# Side-chain swaps in a minibinder against holo-[acyl-carrier-protein] synthase

The target is holo-[acyl-carrier-protein] synthase from Actinomycetes.

Target sequence: MSGTAIRVGVDLVPLTRVQAMTDAGDDARLHRMLTPAEIALSRFPSGWDLHGVAGRLAAKEAVFKLLHVPGRPLPWQSIEILKSPGEWPCVRLSGPAHRWAADAGIEAVDVSISHEELFAVAVAATAAARPGHPHMPTHAHAHTHKSVPVPVHTHTHTNPHMHPHKEETHAEHHLVQP

Starting binder sequence: MKKIIFDKEIMKAFKSQLSDEEFELFKKLIDEKNLEYEDDEDLWEIQLAILEIKDDAIKEIERKR

Predicted complex (target, then binder):
Amino acid sequence: MSGTAIRVGVDLVPLTRVQAMTDAGDDARLHRMLTPAEIALSRFPSGWDLHGVAGRLAAKEAVFKLLHVPGRPLPWQSIEILKSPGEWPCVRLSGPAHRWAADAGIEAVDVSISHEELFAVAVAATAAARPGHPHMPTHAHAHTHKSVPVPVHTHTHTNPHMHPHKEETHAEHHLVQP
Amino acid sequence: MKKIIFDKEIMKAFKSQLSDEEFELFKKLIDEKNLEYEDDEDLWEIQLAILEIKDDAIKEIERKR
Repeated sequence: MSGTAIRVGVDLVPLTRVQAMTDAGDDARLHRMLTPAEIALSRFPSGWDLHGVAGRLAAKEAVFKLLHVPGRPLPWQSIEILKSPGEWPCVRLSGPAHRWAADAGIEAVDVSISHEELFAVAVAATAAARPGHPHMPTHAHAHTHKSVPVPVHTHTHTNPHMHPHKEETHAEHHLVQP
Repeated sequence: MKKIIFDKEIMKAFKSQLSDEEFELFKKLIDEKNLEYEDDEDLWEIQLAILEIKDDAIKEIERKR
């Protein structure tokens, strides 16, 4: 298990934690945690999408955990949780997070986010970069669709007994799509 | 207790998010705070404290304008 071993991270964010950051009309911390692109995905004319924000924060924390850099501030805006046109979350790393991933041989990171009434949970995992055709309609068969998909939540299992590719992720992925 | 590590890349990231005046104040406040944590501690409070210090620096500079 050396080299590009699979890493995972998981985190839960209580919805009340997000509510506390928006209640008194003081959302400055959210603006420091989210990039403009993430704000565009999380703020509606009626106010913040609290479940979406909680999920995004949980995903950022899950990704941070798998980077194995304890003791550092979480560089919130360097771990972007964006959406593909198909509406699944995508991870884009920049700055320190990109550097840490590169140092660890991590080519891409995927996340899956789920919501309950009181919490959001996110799981992050390392993925192989996809050379040229990211979300292939499975390069094996179609049935298990385990391949890497990994649109996050539409699929249940991705099987890594594929060839020596590492992580996968979609467009918009800062590490993969220069 | 372990100290929060503000390495070069982390500080570069904060600098890109702040004006020069805000960043200089942020650095002073971070140094003064001397943030520490324990293994397996829920780091949310520490991460939030860092954002509070960033917010304090921004608000202080804005108040001076």

All structures and effects described here come from modelling, and none has been checked by experiment.

## 1. Variant F6T

Each variant is compared with the parent, the best design so far, which at first is the starting binder. F6T replaces a binder loop residue that rests against the target's Pro73.

Predicted binding is greatly reduced, and the parent stays. The variant cannot be placed reliably on the target. Threonine is much smaller and more polar than phenylalanine, so it may remove support for the binder's loop or fold as well as the proline contact.

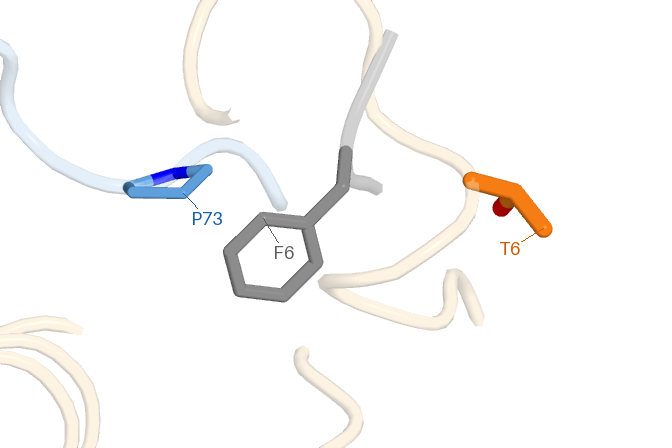
F6T beside the target's Pro73, overlaid on the parent's pose, with the old side chain gray, the new one orange and target residues blue. Only one of the repeated predictions is pictured each time, with dashes for its possible hydrogen bonds; the description keeps to bonds found in a majority of the models.

## 2. Variant Q47S

The binder's Gln47, in helix 3, touches the target's Pro73, Leu74 and Trp76 and hydrogen-bonds to the Leu74 backbone.

Q47S is predicted to boost binding and becomes the parent. Ser47 keeps all these interactions, and the binder shifts. Its Asp7 gains a hydrogen bond to the target's Trp100, and its Leu48 reaches the target's Arg32 and Met33. Meanwhile the binder's Phe6 and Phe14 leave Pro73, and its Leu51 leaves Met33. The shorter side chain probably lets the helix seat better while preserving the hydrogen bond.

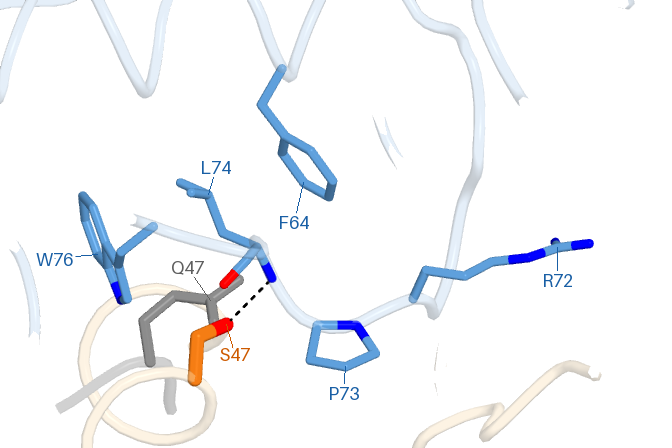
Q47S with the target's Phe64, Arg72, Pro73, Leu74 and Trp76.

## 3. Variant E52Q

In the parent, Glu52 of helix 3 forms salt bridges with the target's Arg29 and Arg32 and lies against the latter. E52Q changes its carboxylate to an amide.

Predicted affinity decreases sharply, and no dependable binding arrangement emerges. Glutamine is nearly the same shape as glutamate, so the missing negative charge is the likely cause.

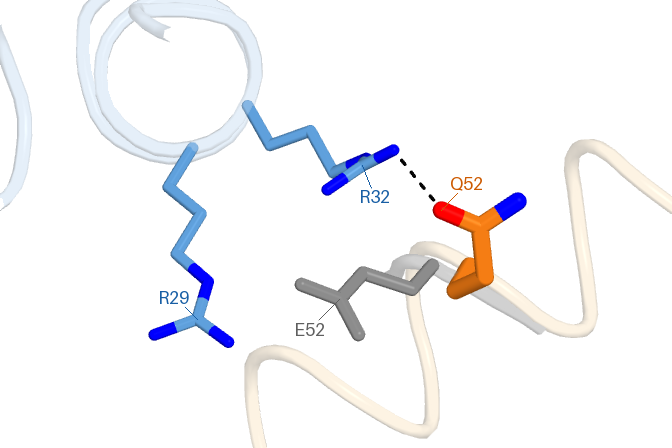
E52Q with the target's Arg29 and Arg32.

## 4. Variant E52Y

E52Y puts an aromatic ring in place of the same binder glutamate, which pairs with the target's Arg29 and Arg32.

The swap is predicted to be very harmful and leaves the binder's position uncertain. Tyrosine can stack against arginine, but that possibility apparently does not make up for the lost salt bridges.

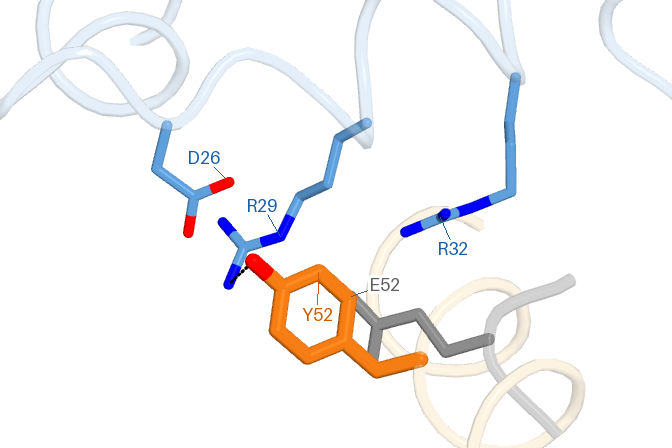
E52Y with the target's Asp26, Arg29 and Arg32.

## 5. Variant I5F

The binder's loop residue Ile5 touches the target's Gly71 and Arg72 and makes a backbone-to-backbone hydrogen bond with Gly71.

With I5F, predicted binding is essentially unchanged, so the parent is retained. Phe5 keeps the hydrogen bond and the Arg72 contact but no longer rests on Gly71, while the binder's Asp7 settles against the target's Trp100. The tolerance probably arises because a backbone bond does not require any particular side chain.

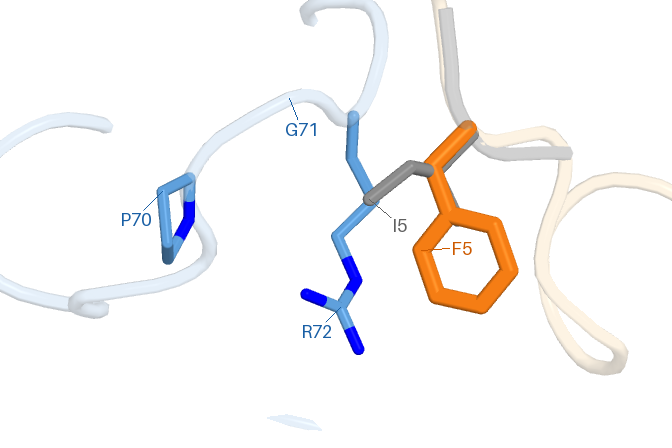
I5F with the target's Pro70, Gly71 and Arg72.

## 6. Variant S47M, L48Q

These swaps alter neighbours in the binder's helix 3. Ser47 sits against the target's Pro73, Leu74 and Trp76, bonding to the Leu74 backbone, while Leu48 touches the target's Arg29, Arg32 and Met33.

The variant ranks far lower and has no well-defined placement. Methionine lacks serine's hydroxyl and needs more room, and glutamine brings a polar group toward Met33. Either could be responsible.

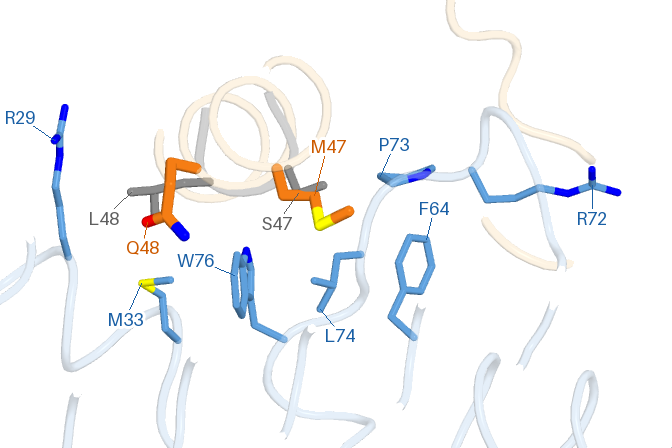
S47M and L48Q, overlaid on the parent's pose, with the target's Arg29, Met33, Phe64, Arg72, Pro73, Leu74 and Trp76.

## 7. Variant E52K

E52K reverses the charge of the binder residue that forms salt bridges with the target's Arg29 and Arg32.

This is predicted to diminish binding severely, and no trustworthy complex results. Lysine would be expected to repel the arginines. Since neutral replacements also fare badly, however, losing the acid may be explanation enough.

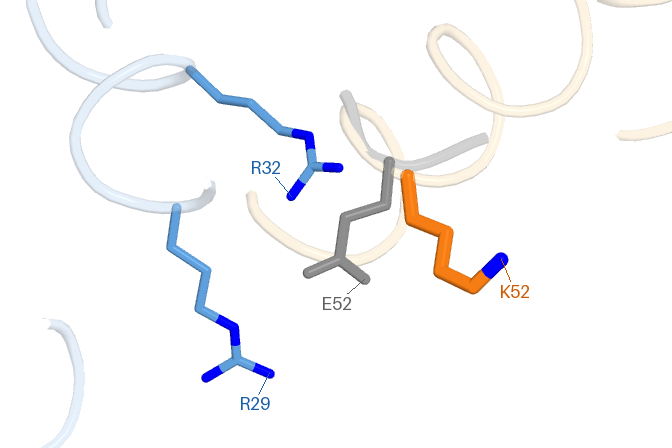
E52K, overlaid on the parent's pose, with the target's Arg29 and Arg32.

## 8. Variant L51D, D55Y

Both binder positions face the target's Arg32 from helix 3: Leu51 leans against it, and Asp55 forms a salt bridge with it.

Predicted binding is much reduced. Asp51 hydrogen-bonds to the backbone of the target's Trp76, and Tyr55 touches Arg32 without the charge pairing. The binder moves, gaining a salt bridge from its Glu9 to the target's Arg99 and contacts with target residues His68 and Gly71. Its Asp7 and Ile10 lose the target's Trp100, and Glu9 loses the target's Pro96. The new interactions seem a poor exchange for the old, though neither swap can be singled out.

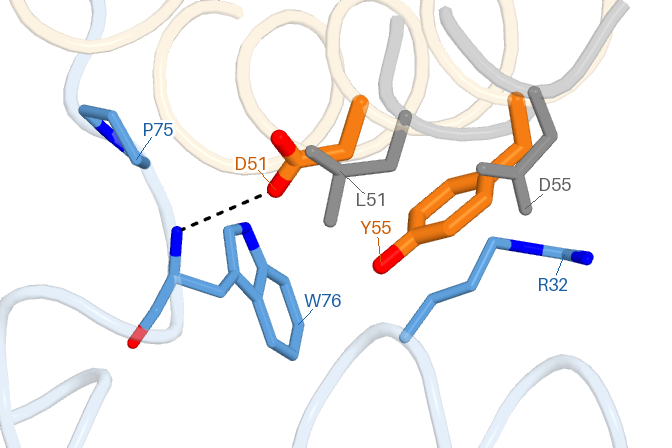
L51D and D55Y with the target's Arg32, Pro75 and Trp76.

## 9. Variant L48A

L48A trims the helix 3 leucine that touches the target's Arg29, Arg32 and Met33.

The swap is predicted to be harmless, but brings no clear gain and is not carried forward. Ala48 retains only Arg29. The binder's Leu51 now reaches Met33, and its Glu45 forms a salt bridge with Arg29, so neighbours appear to compensate for the smaller side chain.

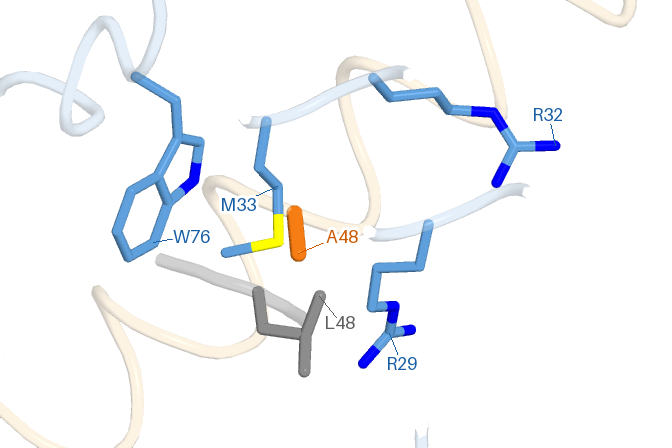
L48A with the target's Arg29, Arg32, Met33 and Trp76.

## 10. Variant L43Y, W44L

In the binder's helix 3, Leu43 only grazes the target's Phe64 and Arg72. Trp44 is extensively engaged with target residues Val13, Arg17, Met21, Met33, Leu57, Glu61 and Trp76.

Predicted affinity decreases. In a shifted arrangement, Tyr43 contacts the target's Phe64, Gly71 and Arg72 and hydrogen-bonds to the Arg72 backbone. Leu44 keeps only Glu61 and Trp76, and the binder's Leu48 loses the target's Arg32. Underfilling the tryptophan's pocket plausibly outweighs whatever the tyrosine adds, although the two effects are not separated.

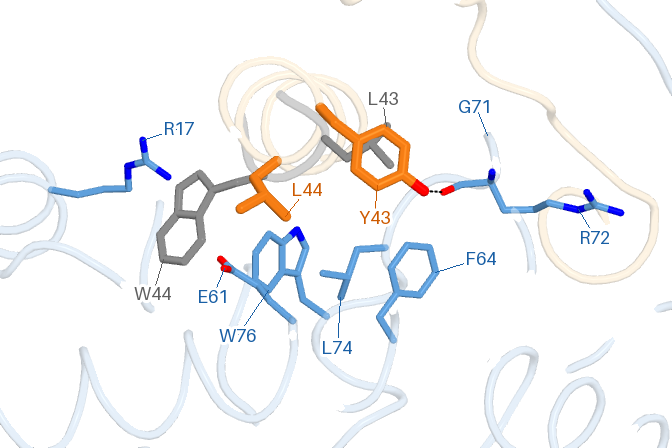
L43Y and W44L, with the parent overlaid on the new pose, among the target's Arg17, Glu61, Phe64, Gly71, Arg72, Leu74 and Trp76.

## 11. Variant S47I

S47I places a branched hydrocarbon where the binder's serine meets the target's Pro73, Leu74 and Trp76 and bonds to the Leu74 backbone.

Predicted binding falls steeply, with no convincing fit to the target. Isoleucine cannot make the side-chain hydrogen bond available to both serine and glutamine, and its branching may crowd the site.

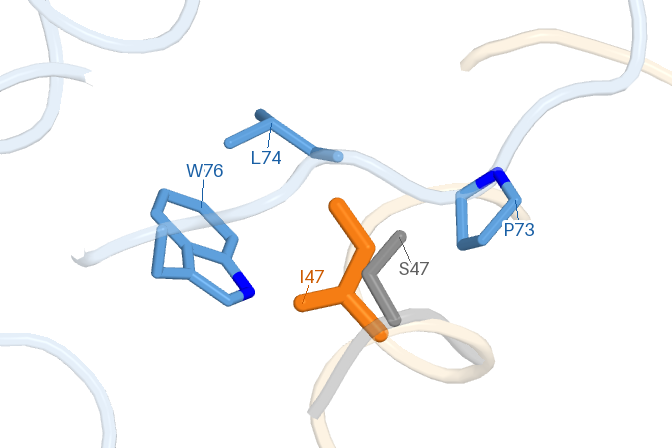
S47I, overlaid on the parent's pose, with the target's Pro73, Leu74 and Trp76.

## 12. Variant I5H, E52Q

This variant changes the binder's Ile5, which lies along the target's Gly71 and Arg72, together with Glu52, the partner of the target's Arg29 and Arg32.

It ranks far below the parent. His5 preserves the backbone bond to Gly71 and the Arg72 contact, but Gln52 finds no stable partner. As the binder shifts, its Phe6 regains the target's Pro73, its Ser47 slips off target residues Pro73 and Leu74, and its Leu48 leaves Arg32. E52Q alone is already predicted to be very harmful, so it probably accounts for this result.

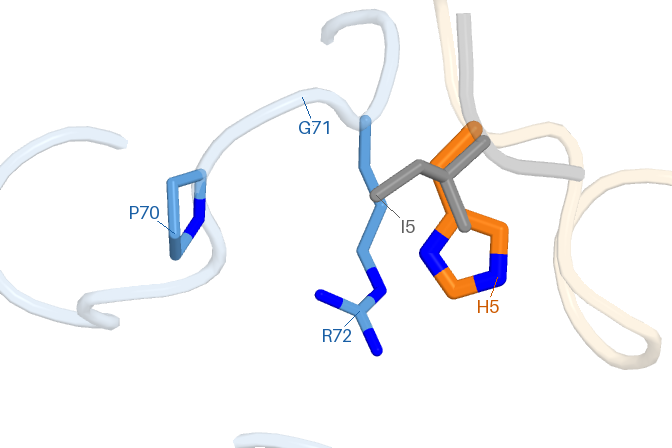
I5H with the target's Pro70, Gly71 and Arg72.

## 13. Variant D7Q, L48I

The binder's loop residue Asp7 forms a salt bridge with the target's Arg72 and a hydrogen bond with its Trp100. Leu48, in helix 3, touches the target's Arg29, Arg32 and Met33.

Together the swaps are predicted to diminish binding greatly. Gln7 hydrogen-bonds to both former partners, but without a charge. With the binder repositioned, Ile48 trades Arg32 for the target's Trp76, and the binder's Glu45 pairs with Arg29. The tolerance of alanine at position 48 casts suspicion on the lost Asp7 salt bridge, but isoleucine's branching could also disturb the helix.

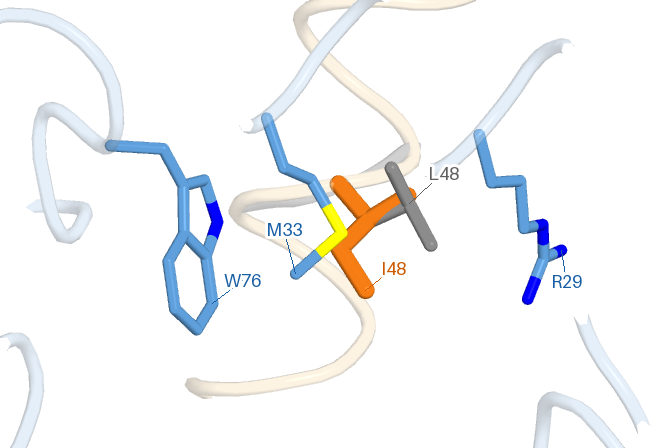
L48I, with the parent overlaid on the new pose, beside the target's Arg29, Met33 and Trp76.

## 14. Variant W44Y

W44Y substitutes another aromatic residue for the binder tryptophan that sits among the target's Val13, Arg17, Met21, Met33, Leu57, Glu61 and Trp76.

A large decrease in affinity is predicted, and the binder's location becomes unclear. Aromatic character alone seems insufficient: the pocket probably needs the size and shape of tryptophan's fused rings.

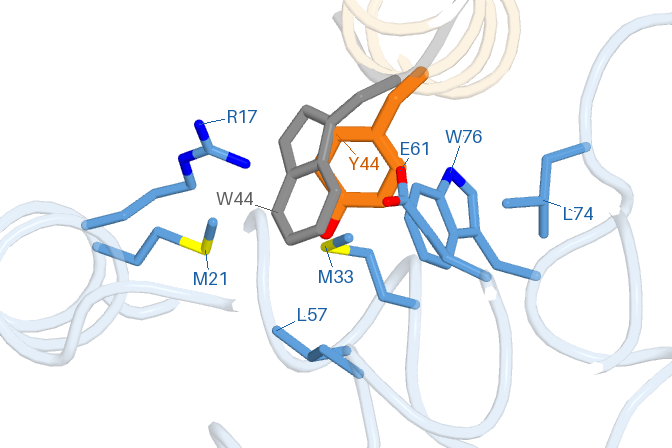
W44Y, overlaid on the parent's pose, with the target's Arg17, Met21, Met33, Leu57, Glu61, Leu74 and Trp76.

## 15. Variant L43D, W44I

Here the swaps replace the binder's Leu43, in slight contact with the target's Phe64 and Arg72, and Trp44, which fills the pocket lined by target residues including Met21, Met33, Glu61 and Trp76.

Predicted binding is strongly reduced. Asp43 lies near the target's Glu61, which has the same charge, and Ile44 reaches only the target's Arg17 and Trp76. The displaced binder's Ser47 gains a hydrogen bond to Trp76 but slips off the target's Pro73 and Leu74, and its Leu48 loses the target's Arg32. Repulsion and an underfilled pocket may both contribute.

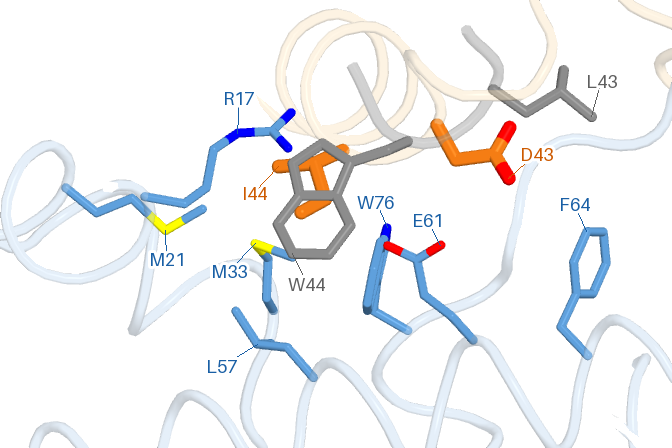
L43D and W44I with the target's Arg17, Met21, Met33, Leu57, Glu61, Phe64 and Trp76.

## 16. Variant L51F

L51F enlarges the helix 3 residue that leans against the target's Arg32.

The variant ranks much lower. Phe51 keeps Arg32 and adds the target's Trp76, but the binder's Leu48 and Glu52 no longer lie snugly against Arg32. The ring may crowd this area, although such modest changes do not fully explain so large a drop.

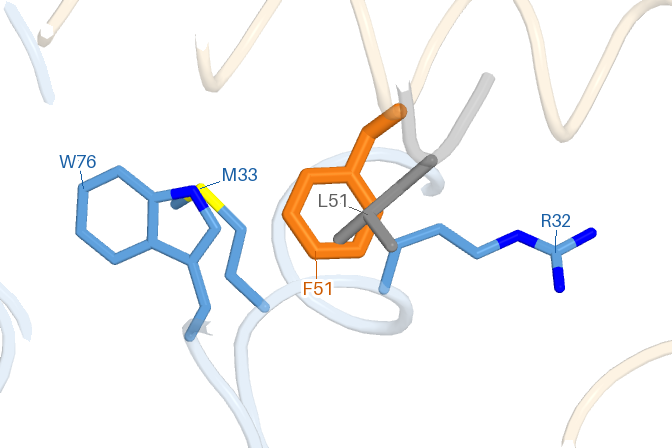
L51F with the target's Arg32, Met33 and Trp76.

## 17. Variant E9L

The binder's Glu9, in helix 1, rests against the target's Pro96 and Arg99. E9L makes this position purely hydrophobic.

The swap is predicted to be highly harmful, and no reliable complex is obtained. Leucine offers no polar group to the charged surface around Arg99, which may matter, but the parent's contacts give no firm explanation.

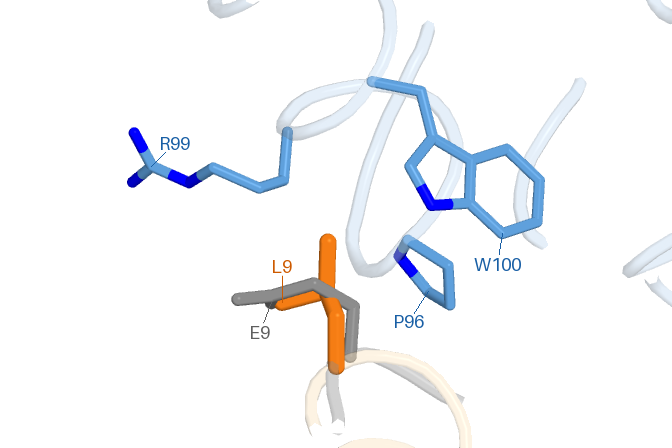
E9L, overlaid on the parent's pose, with the target's Pro96, Arg99 and Trp100.

## 18. Variant I5Y, E9Y

Tyrosines replace the binder's Ile5, beside the target's Gly71 and Arg72, and Glu9, beside the target's Pro96 and Arg99.

Predicted binding is improved, and both swaps are kept. Tyr5 maintains the backbone bond to Gly71 and the Arg72 contact. Tyr9 retains Pro96 and Arg99, extends to the target's Trp100 and Asp103, and hydrogen-bonds to Asp103. The binder's Asp7 also settles against Trp100, while its Leu48 leaves the target's Arg32. Given the neutral result of I5F, the broad ring and polar tip of Tyr9 are the likelier source of the gain, but neither tyrosine is tested alone.

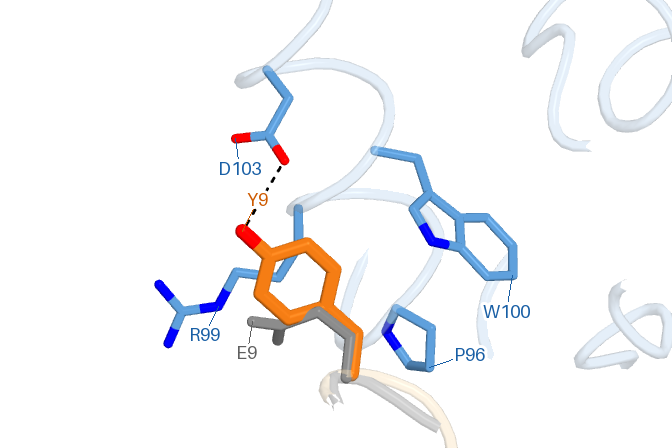
E9Y with the target's Pro96, Arg99, Trp100 and Asp103.

## The final design

The best design carries I5Y, E9Y and Q47S. It ranks far higher than the starting binder, and its interface is predicted with confidence.

Final binder sequence: MKKIYFDKYIMKAFKSQLSDEEFELFKKLIDEKNLEYEDDEDLWEISLAILEIKDDAIKEIERKR

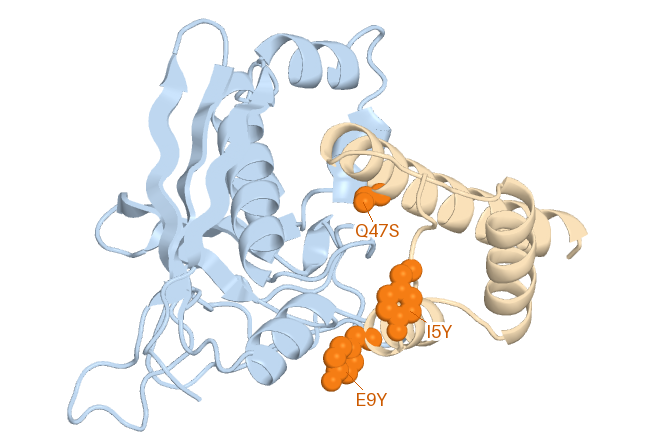
The final complex, with the target pale blue, the binder pale orange and side chains that differ from the start shown as orange spheres.

## What the target wants from a binder

Along binder helix 3, the predictions favor tryptophan at position 44, filling the pocket formed by the target's Arg17, Met21, Met33, Glu61 and Trp76. Position 47 does best with a small hydrogen-bond donor, serine, directed at the target's Leu74 backbone. Position 52 needs a negative charge facing the target's Arg32. Leucine is preferred to phenylalanine at 51, whereas 48 accepts either leucine or alanine.

Near the binder's N-terminus, the predictions favor keeping Phe6, possibly for structural support, and the backbone bond from position 5 to the target's Gly71, which persists with varied side chains. Tyrosine appears to suit position 9, spanning the target's Pro96, Arg99, Trp100 and Asp103. The binder's Asp7 and Asp55, paired with the target's Arg72 and Arg32 respectively, also seem worth retaining. The evidence for this tyrosine and these aspartates comes only from combined swaps.

The predictions argue against shrinking the binder's Trp44, removing the acid at 52, or placing a bulky hydrophobic residue at 47 or leucine at 9. Less directly, they also disfavor an acid at binder position 43, close to the target's Glu61.